# Editing an antibody against a helix-turn-helix protein

The target is a DNA-binding helix-turn-helix protein from Anaerofustis stercorihominis, or possibly one domain of it. The binding site combines its N-terminal loop with a largely helical patch near its C-terminus.

Target sequence: MLQYIKKEVLSVVNSRKIKGRLKELGFTQEELANKMGITQSTLSHKINNTRTFKLDEALVLGKILEIKEDDFNLYFFYS

Starting antibody Fv: VH: QVQLVESGGGLVKPGGSLRLSCVSSGFTFSDSWMSWVRQAPGGGLEWVANINSGGDEIYYVDSVKGRFTSSRDNTKNSLFLQLNSLRAEDTGIYYCTRDGFFSFNWGQGTLVTVSS VL: DVVLTQSPLSLPVILGQPASISCRSSQSDLSEYFRLFLNWFQQRPGQSPRRLIYKASSRDSGVPERFSGSGSGTDFTLEISRVEAEDVGIYYCMQTLLVQLTFGQGTKVEIK

This is the structural model for those sequences.
Amino acid sequence: MLQYIKKEVLSVVNSRKIKGRLKELGFTQEELANKMGITQSTLSHKINNTRTFKLDEALVLGKILEIKEDDFNLYFFYS
Amino acid sequence: QVQLVESGGGLVKPGGSLRLSCVSSGFTFSDSWMSWVRQAPGGGLEWVANINSGGDEIYYVDSVKGRFTSSRDNTKNSLFLQLNSLRAEDTGIYYCTRDGFFSFNWGQGTLVTVSS
Amino acid sequence: DVVLTQSPLSLPVILGQPASISCRSSQSDLSEYFRLFLNWFQQRPGQSPRRLIYKASSRDSGVPERFSGSGSGTDFTLEISRVEAEDVGIYYCMQTLLVQLTFGQGTKVEIK
């Protein structure tokens, strides 16, 4: 059966780096939110650290933003 | 320094019950998933259960479903595992673990022996 | 479900010589970020496990430099560059990506 990658991510995400990558790739937050299956408002809160990401959401976002494996910690779990 | 201290192990007969406790310090307990991992004598490590930071999502390995119940009290930095209907196969050292993505810590373990 | 398979399961070594332990994941398609959640633990006789490596290649605090991790995709390796007497024990790979934690079977390292 499908395995769940649903653990909460309580670490701060790098808001500036995520927003910069969005601009670099030409995505709007609305387009990104649609691809992730959440509202733009929810995505904005997660990117700005007023709501937490779940791990599966961070992995999906990393894939959509074409974040390389070695760079993942620059965006998520960076401390 | 992160510390996890398990207690509540002992010798019980098959069909008996035990309640394991784990008291934590050195990290924000209420922000962390926690897990129970056991090790049979001479055996490997087996994940038993985990519980999310709020205590509302709890997952078990199939062999213990319906018999074991995990819980937590975030005001006391405490994790619990209720062991019911114990079997000989449940014998082993039970470890409390901090289940962070990049922050993973072990307690010292508590021995559970299920024997006639 | 993910199965982590270690090789060898028993590893007799000579003091001062290198040692290498393999861990292979049964699934390659869980996440392109799987390597970030691959860990190595050491369990000395009579002790609880201690972490050596996280993110496949990052040494945990206080871990000697003779321990190194590498790998990507489904294949990961723990290396001890020069085995010392205190390195006797059982070594486990483990993943934290999934809710269900998965451990390899363990590799027992002994001095010849």

All structures and binding outcomes here come from computation, not from measurement. Antibody residues are marked heavy or light and numbered sequentially along each chain. Each mutant is made from the current lead, initially the starting design, and its edits carry forward only if it replaces that lead.

## 1. Light K55Q + light L97F

What follows from removing a charge in CDR-L2 and adding a ring in CDR-L3?

Prediction: The modelled interface deteriorates. Light Q55 hydrogen-bonds to target N73, which the lysine only grazed, and light F97 keeps the leucine's contact with target I5. Heavy W33 gains packing against target K6, and heavy F101 trades packing on target E8 for a backbone hydrogen bond. Light L98, however, loses target I5, so lost packing may outweigh the gains.

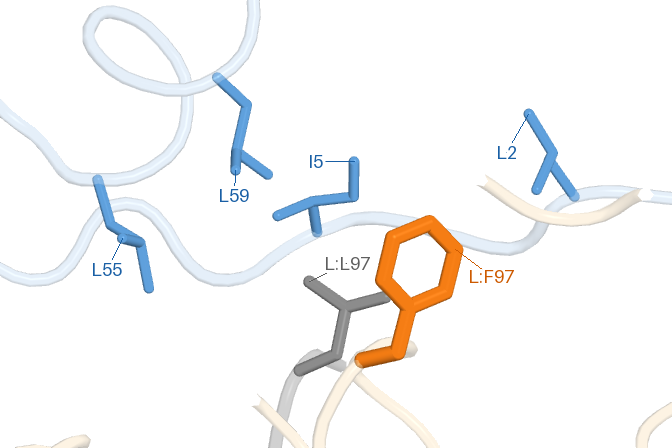
Light L97F, with the old side chain gray, the new one orange, and target L2, I5, L55 and L59 blue. Dashes in these pictures mark polar contacts in a single prediction; some don't hold up in repeat predictions, and the text doesn't count them.

## 2. Heavy D99N + light L101V

Do conservative edits in the two CDR3 loops matter?

Prediction: They are predicted to impair binding severely. Neither original residue touches the target steadily, and the mutant cannot be placed reliably, so contacts do not explain the result.

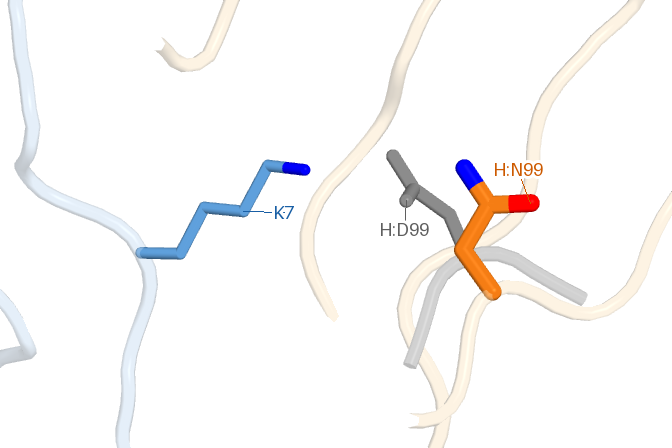
Heavy D99N near target K7, overlaid on the current lead's pose.

## 3. Light S58T + light L98M

How does a threonine in CDR-L2 fare alongside a flexible methionine in CDR-L3?

Prediction: The modelled interface is about as good as before. Light 58 stays out of steady contact. Light M98 lies against target Y4 and I5, where leucine met Q3 and I5, and light F37 picks up target F77. This looks like an even exchange of packing.

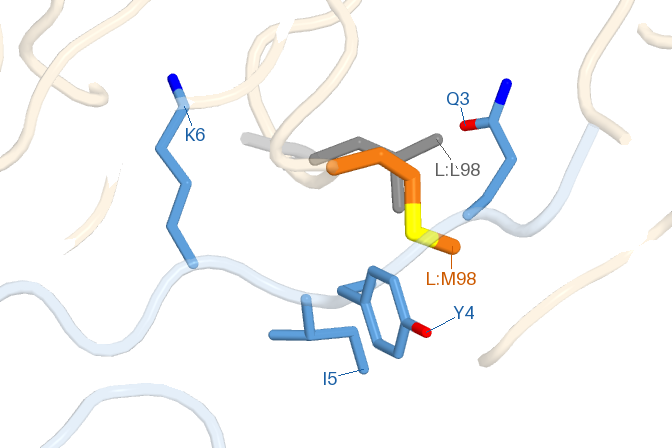
Light L98M beside target Q3, Y4, I5 and K6.

## 4. Heavy F102D + light L98N

Can polar side chains replace these hydrophobic ones?

Prediction: The pair is predicted to destabilize the complex greatly, leaving no dependable pose. In the current lead, heavy F102 rests on target F77, and light L98 on target Q3 and I5. Burying polar groups against such surfaces is probably costly, though either edit could be responsible.

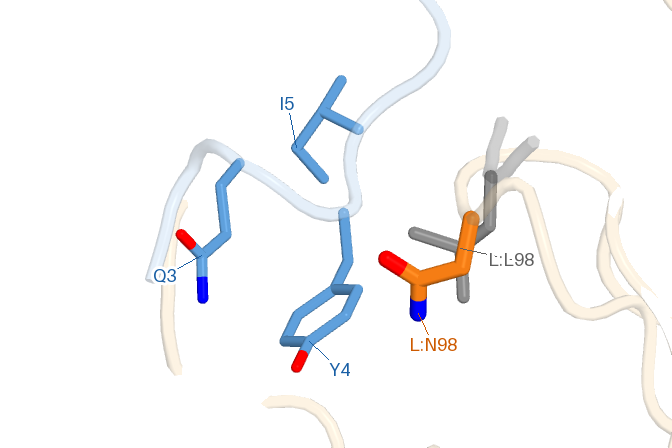
Light L98N beside target Q3, Y4 and I5.

## 5. Heavy N52D + light L98M

What if the methionine comes with an acid in CDR-H2?

Prediction: Predicted binding is essentially unchanged. Heavy 52 has no steady contact in either form. Light M98 retains target Q3 and I5 and adds Y4, without evident benefit.

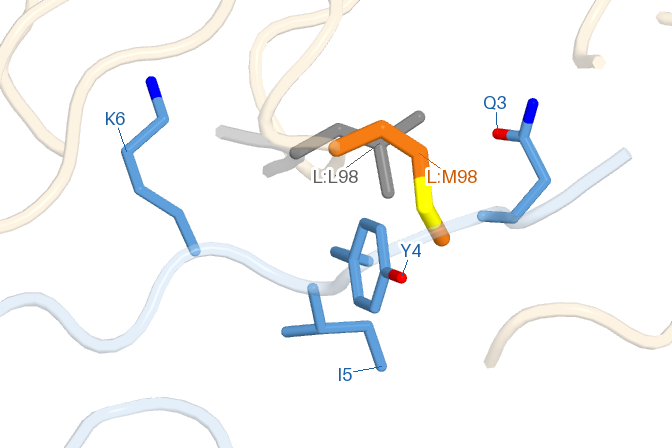
Light L98M with target Q3, Y4, I5 and K6.

## 6. Heavy S32V + heavy F101M

What happens when CDR-H1 gains a valine and CDR-H3 loses a ring?

Prediction: The modelled interface holds about level. Heavy 32 still lacks steady contact. Heavy M101 keeps target E8 and L55, while both it and heavy F102 shift from target F77 to Y78. Backbone hydrogen bonds appear from heavy M101 to target E8 and from heavy D99 to target K6. A flexible hydrophobic chain apparently can stand in for this ring.

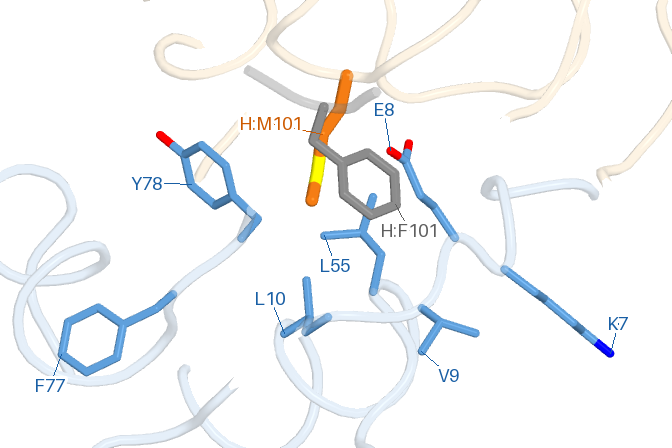
Heavy F101M among target E8, L55, F77 and Y78.

## 7. Heavy N50S + light S31P

How does the antibody respond to a smaller CDR-H2 residue and a proline in CDR-L1?

Prediction: The modelled interface deteriorates sharply, and the pose becomes uncertain. Heavy N50 has no steady contact and light S31 only brushes target L59, so contacts say little. Proline restricts the backbone and might distort CDR-L1.

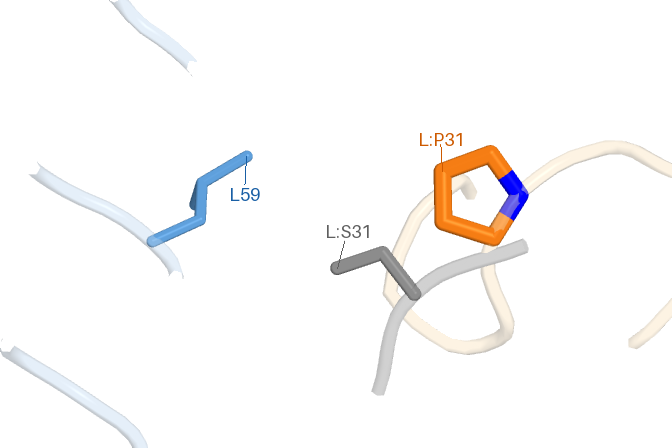
Light S31P near target L59.

## 8. Heavy D99R + light S31V

What does a charge reversal in CDR-H3 do, together with valine in CDR-L1?

Prediction: This mutant is predicted to impair binding greatly. No trustworthy pose emerges, although the original residues hardly engage the target. Both positions have now appeared twice in unfavorable pairs, which suggests, without proving, a role in loop shape.

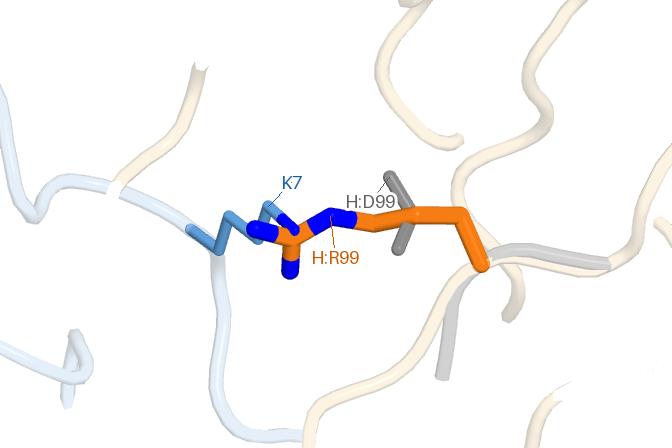
Heavy D99R near target K7, overlaid on the current lead's pose.

## 9. Heavy D31W + light K55N

What comes of exchanging two charged residues for tryptophan and asparagine?

Prediction: The exchange is predicted to destabilize the complex strongly. Heavy D31 has no steady partner, and light K55 scarcely reaches target N73. With no reliable placement of the mutant, the cause stays unclear.

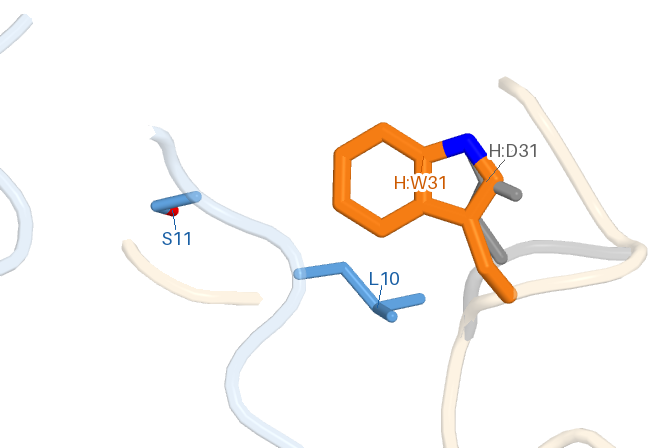
Heavy D31W near target L10 and S11, overlaid on the current lead's pose.

## 10. Light Y33F + light L36R

How does CDR-L1 fare with one hydroxyl fewer and an added positive charge?

Prediction: The modelled interface deteriorates severely, with no credible pose. In the current lead, light Y33 nestles against target L59, G62, I67, E69 and F72 and hydrogen-bonds to the backbone of G62 and I67. Light L36 covers target E69 and F72. Phenylalanine cannot make side-chain hydrogen bonds, and arginine may suit leucine's packing role poorly. Either could account for the loss.

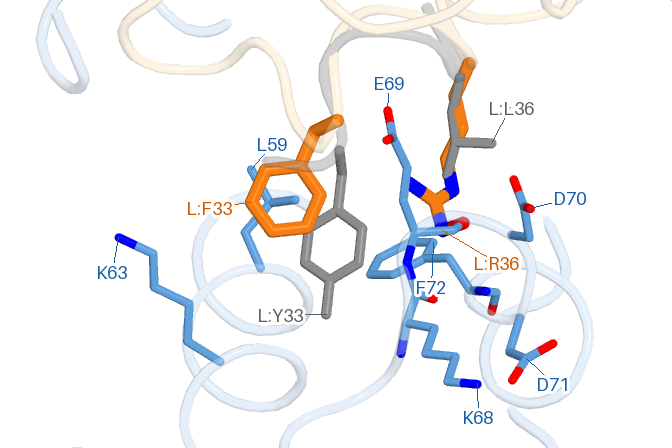
Light Y33F + light L36R facing target L59, K63, E69 and F72.

## 11. Light R35N + light L98G

What is the effect of shortening an arginine and removing a leucine side chain?

Prediction: Predicted binding is greatly impaired, and the mutant's placement is unresolved. Light R35 forms salt bridges with target E69 and D70, which neutral asparagine cannot reproduce. Glycine lacks the side chain that light L98 sets against target Q3 and I5, and may also loosen the loop.

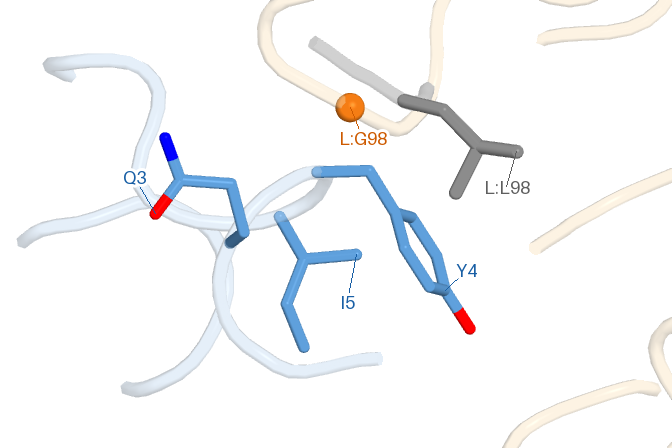
Light L98G beside target Q3, Y4 and I5.

## 12. Heavy S30R + light E32S

Does making both CDR1 loops more positive change anything?

Prediction: The complex is predicted to be about equally stable. Heavy 30 makes no steady contact before or after. Light E32 skims target K63 and E69, and the serine skims only E69, so both positions seem peripheral here.

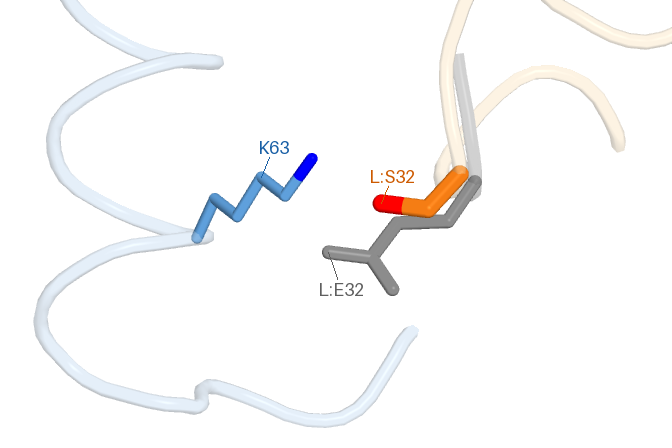
Light E32S near target K63.

## 13. Heavy E57H + light L36V

What about histidine in CDR-H2 with a shorter hydrophobic residue in CDR-L1?

Prediction: These edits are predicted to destabilize the complex severely, and no pose can be trusted. Heavy E57 has no steady contact, whereas light L36 lies against target E69 and F72. Valine may fall short of that surface. Together with mutant 10, this suggests a preference for leucine, though neither mutant isolates it.

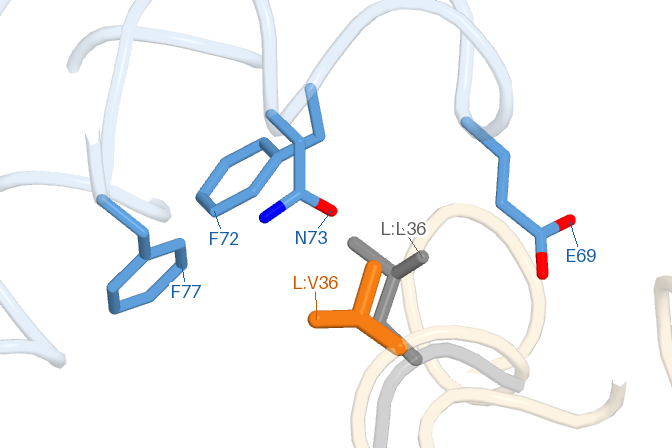
Light L36V facing target E69, F72, N73 and F77.

## 14. Light F37S + light L98M

What happens when the methionine is paired with serine in place of a CDR-L1 ring?

Prediction: The modelled interface improves greatly, and this mutant becomes the current lead. Light S37 gives up the ring's contact with target L55, while light M98 adds target Y4 to Q3 and I5. Heavy W33 now meets target K6, heavy D99 forms a backbone hydrogen bond to that lysine, and heavy F101 trades packing on target E8 for a backbone hydrogen bond.

Light L98M brought no gain in mutants 3 and 5, which points to light F37S, alone or in combination. Removing bulk may let the target's N-terminal loop settle better. The new heavy-chain contacts cannot be the whole explanation, since they also appear in mutant 1 or 6.

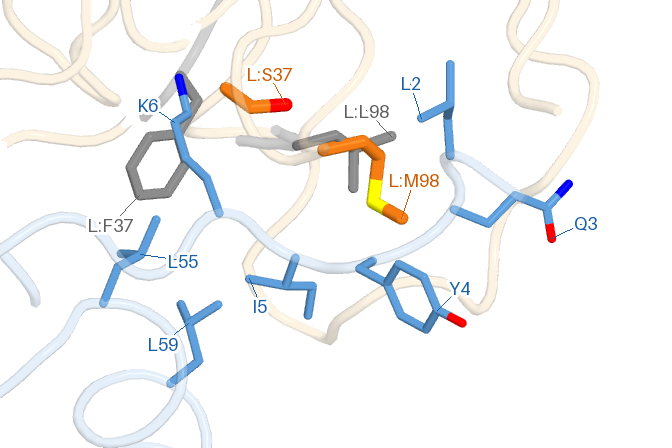
Light F37S + light L98M with target Q3, Y4, I5, K6 and L55.

## 15. Light T96N + light L97F

How does the current lead respond to an amide and a ring side by side in CDR-L3?

Prediction: The pair is predicted to impair binding heavily, leaving the pose in doubt. Light T96 and light L97 both make backbone hydrogen bonds with target K6, and the leucine also touches target I5. Reshaped side chains may disturb this alignment. Light L97F was also part of unfavorable mutant 1, again with a partner edit.

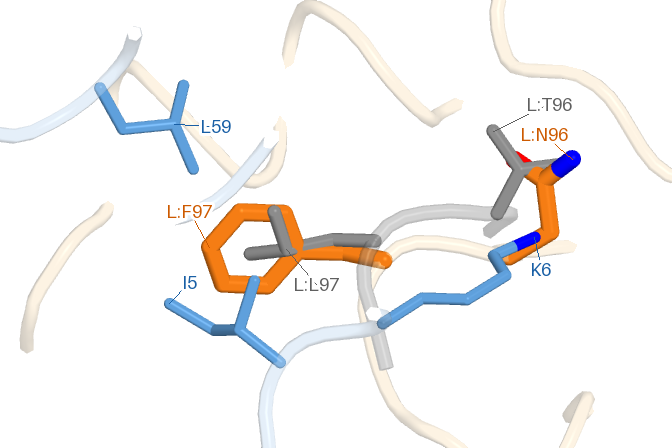
Light T96N + light L97F near target I5, K6 and L59, overlaid on the current lead's pose.

## 16. Heavy F102I + light K55Y

What if CDR-H3 gives up a ring while CDR-L2 gains one?

Prediction: The modelled interface deteriorates drastically, without a reliable pose. Heavy F102 sits against target N73 and F77, while light K55 only grazes N73. Isoleucine is hydrophobic but lacks a flat face, so this result and mutant 4 may reflect a need for aromatic packing. The tyrosine could also contribute.

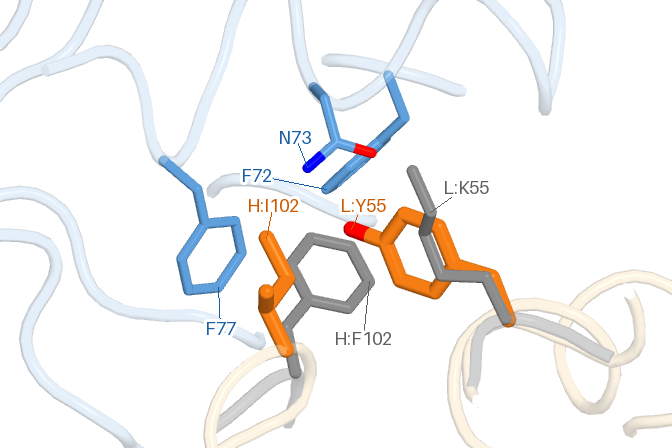
Heavy F102I + light K55Y near target F72, N73 and F77, overlaid on the current lead's pose.

## 17. Heavy N52D + light L30I

What follows from an acid in CDR-H2 and a leucine isomer in CDR-L1?

Prediction: These edits are predicted to stabilize the complex, and both pass into the current lead. Light I30 packs against target I5, which leucine hardly reached, while heavy 52 still has no steady contact. Light M98 loses target I5, and light R35 loses its salt bridge to target D70. Isoleucine's different branching plausibly fits better, although a contribution from heavy D52 cannot be excluded.

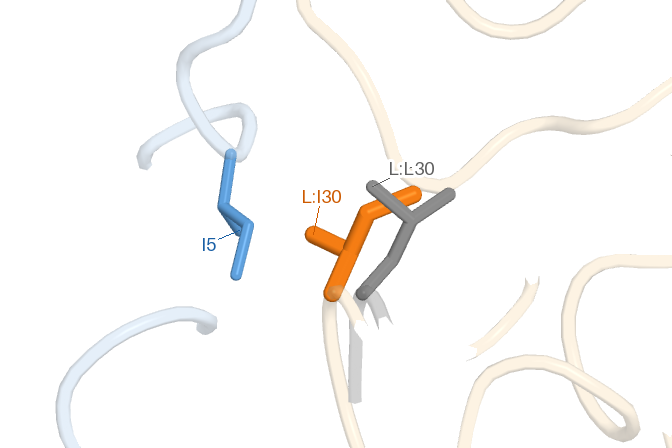
Light L30I beside target I5.

## 18. Light L97R + light V99M

How do longer side chains, one of them charged, fare in CDR-L3?

Prediction: They are predicted to impair binding severely, and the mutant has no convincing placement. Light L97 touches target I5 and pairs backbone to backbone with K6. Light V99 touches target L2 and Y4 and pairs likewise with Y4. Added length or charge may disrupt this close, strand-like pairing.

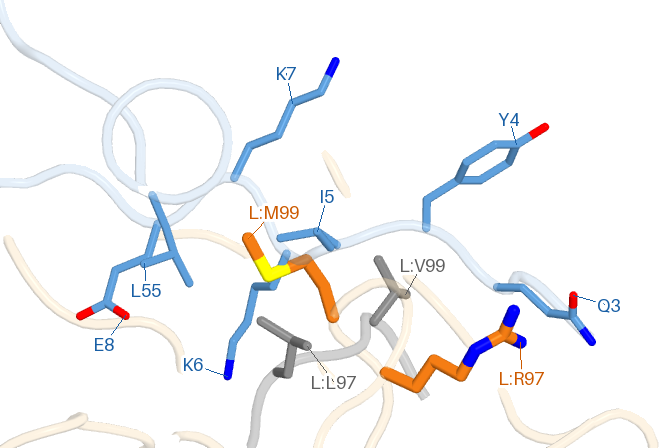
Light L97R + light V99M near target Y4, I5, K6 and L55, overlaid on the current lead's pose.

## What the target wants

The best design is mutant 17, carrying heavy N52D + light L30I + light F37S + light L98M. Its interface is confidently modelled, and its predicted binding is far better than that of the starting design.

Final sequence: VH: QVQLVESGGGLVKPGGSLRLSCVSSGFTFSDSWMSWVRQAPGGGLEWVANIDSGGDEIYYVDSVKGRFTSSRDNTKNSLFLQLNSLRAEDTGIYYCTRDGFFSFNWGQGTLVTVSS VL: DVVLTQSPLSLPVILGQPASISCRSSQSDISEYFRLSLNWFQQRPGQSPRRLIYKASSRDSGVPERFSGSGSGTDFTLEISRVEAEDVGIYYCMQTLMVQLTFGQGTKVEIK

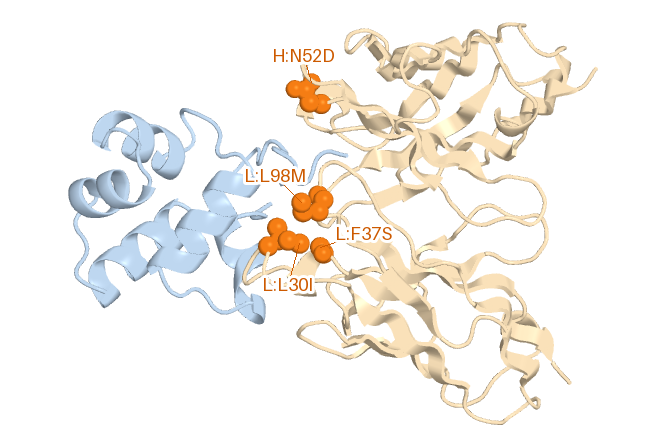
The final complex, with the target pale blue, the antibody pale orange, and side chains that differ from the start as orange spheres.

Along the target's N-terminal loop, the predictions favor backbone hydrogen bonds flanked by aliphatic packing. Light T96, L97 and V99 align target Y4 through K6, light M98 covers target Q3 and Y4, and light I30 meets target I5. Aromatic heavy W33 lies along target K6 through E8, and acidic heavy D99 forms a salt bridge with target K6.

On the helical patch, they favor large hydrophobic side chains with well-placed polar groups. Light Y33 supplies a ring and hydrogen bonds to the target backbone, light L36 covers target F72, and positive light R35 pairs with target E69. Heavy F101 and F102 cover target L55, F72 and F77 between them, with methionine tolerated at heavy 101. A small residue at light 37 is favored, at least alongside light M98.

The predictions argue against polar or shortened replacements at heavy 102, light 36 and light 98, against extra bulk at light 97, and against altering heavy D99 or light S31. Because all edits came in pairs, these cautions are inferences about single positions, and a residue with little target contact is not necessarily free to change.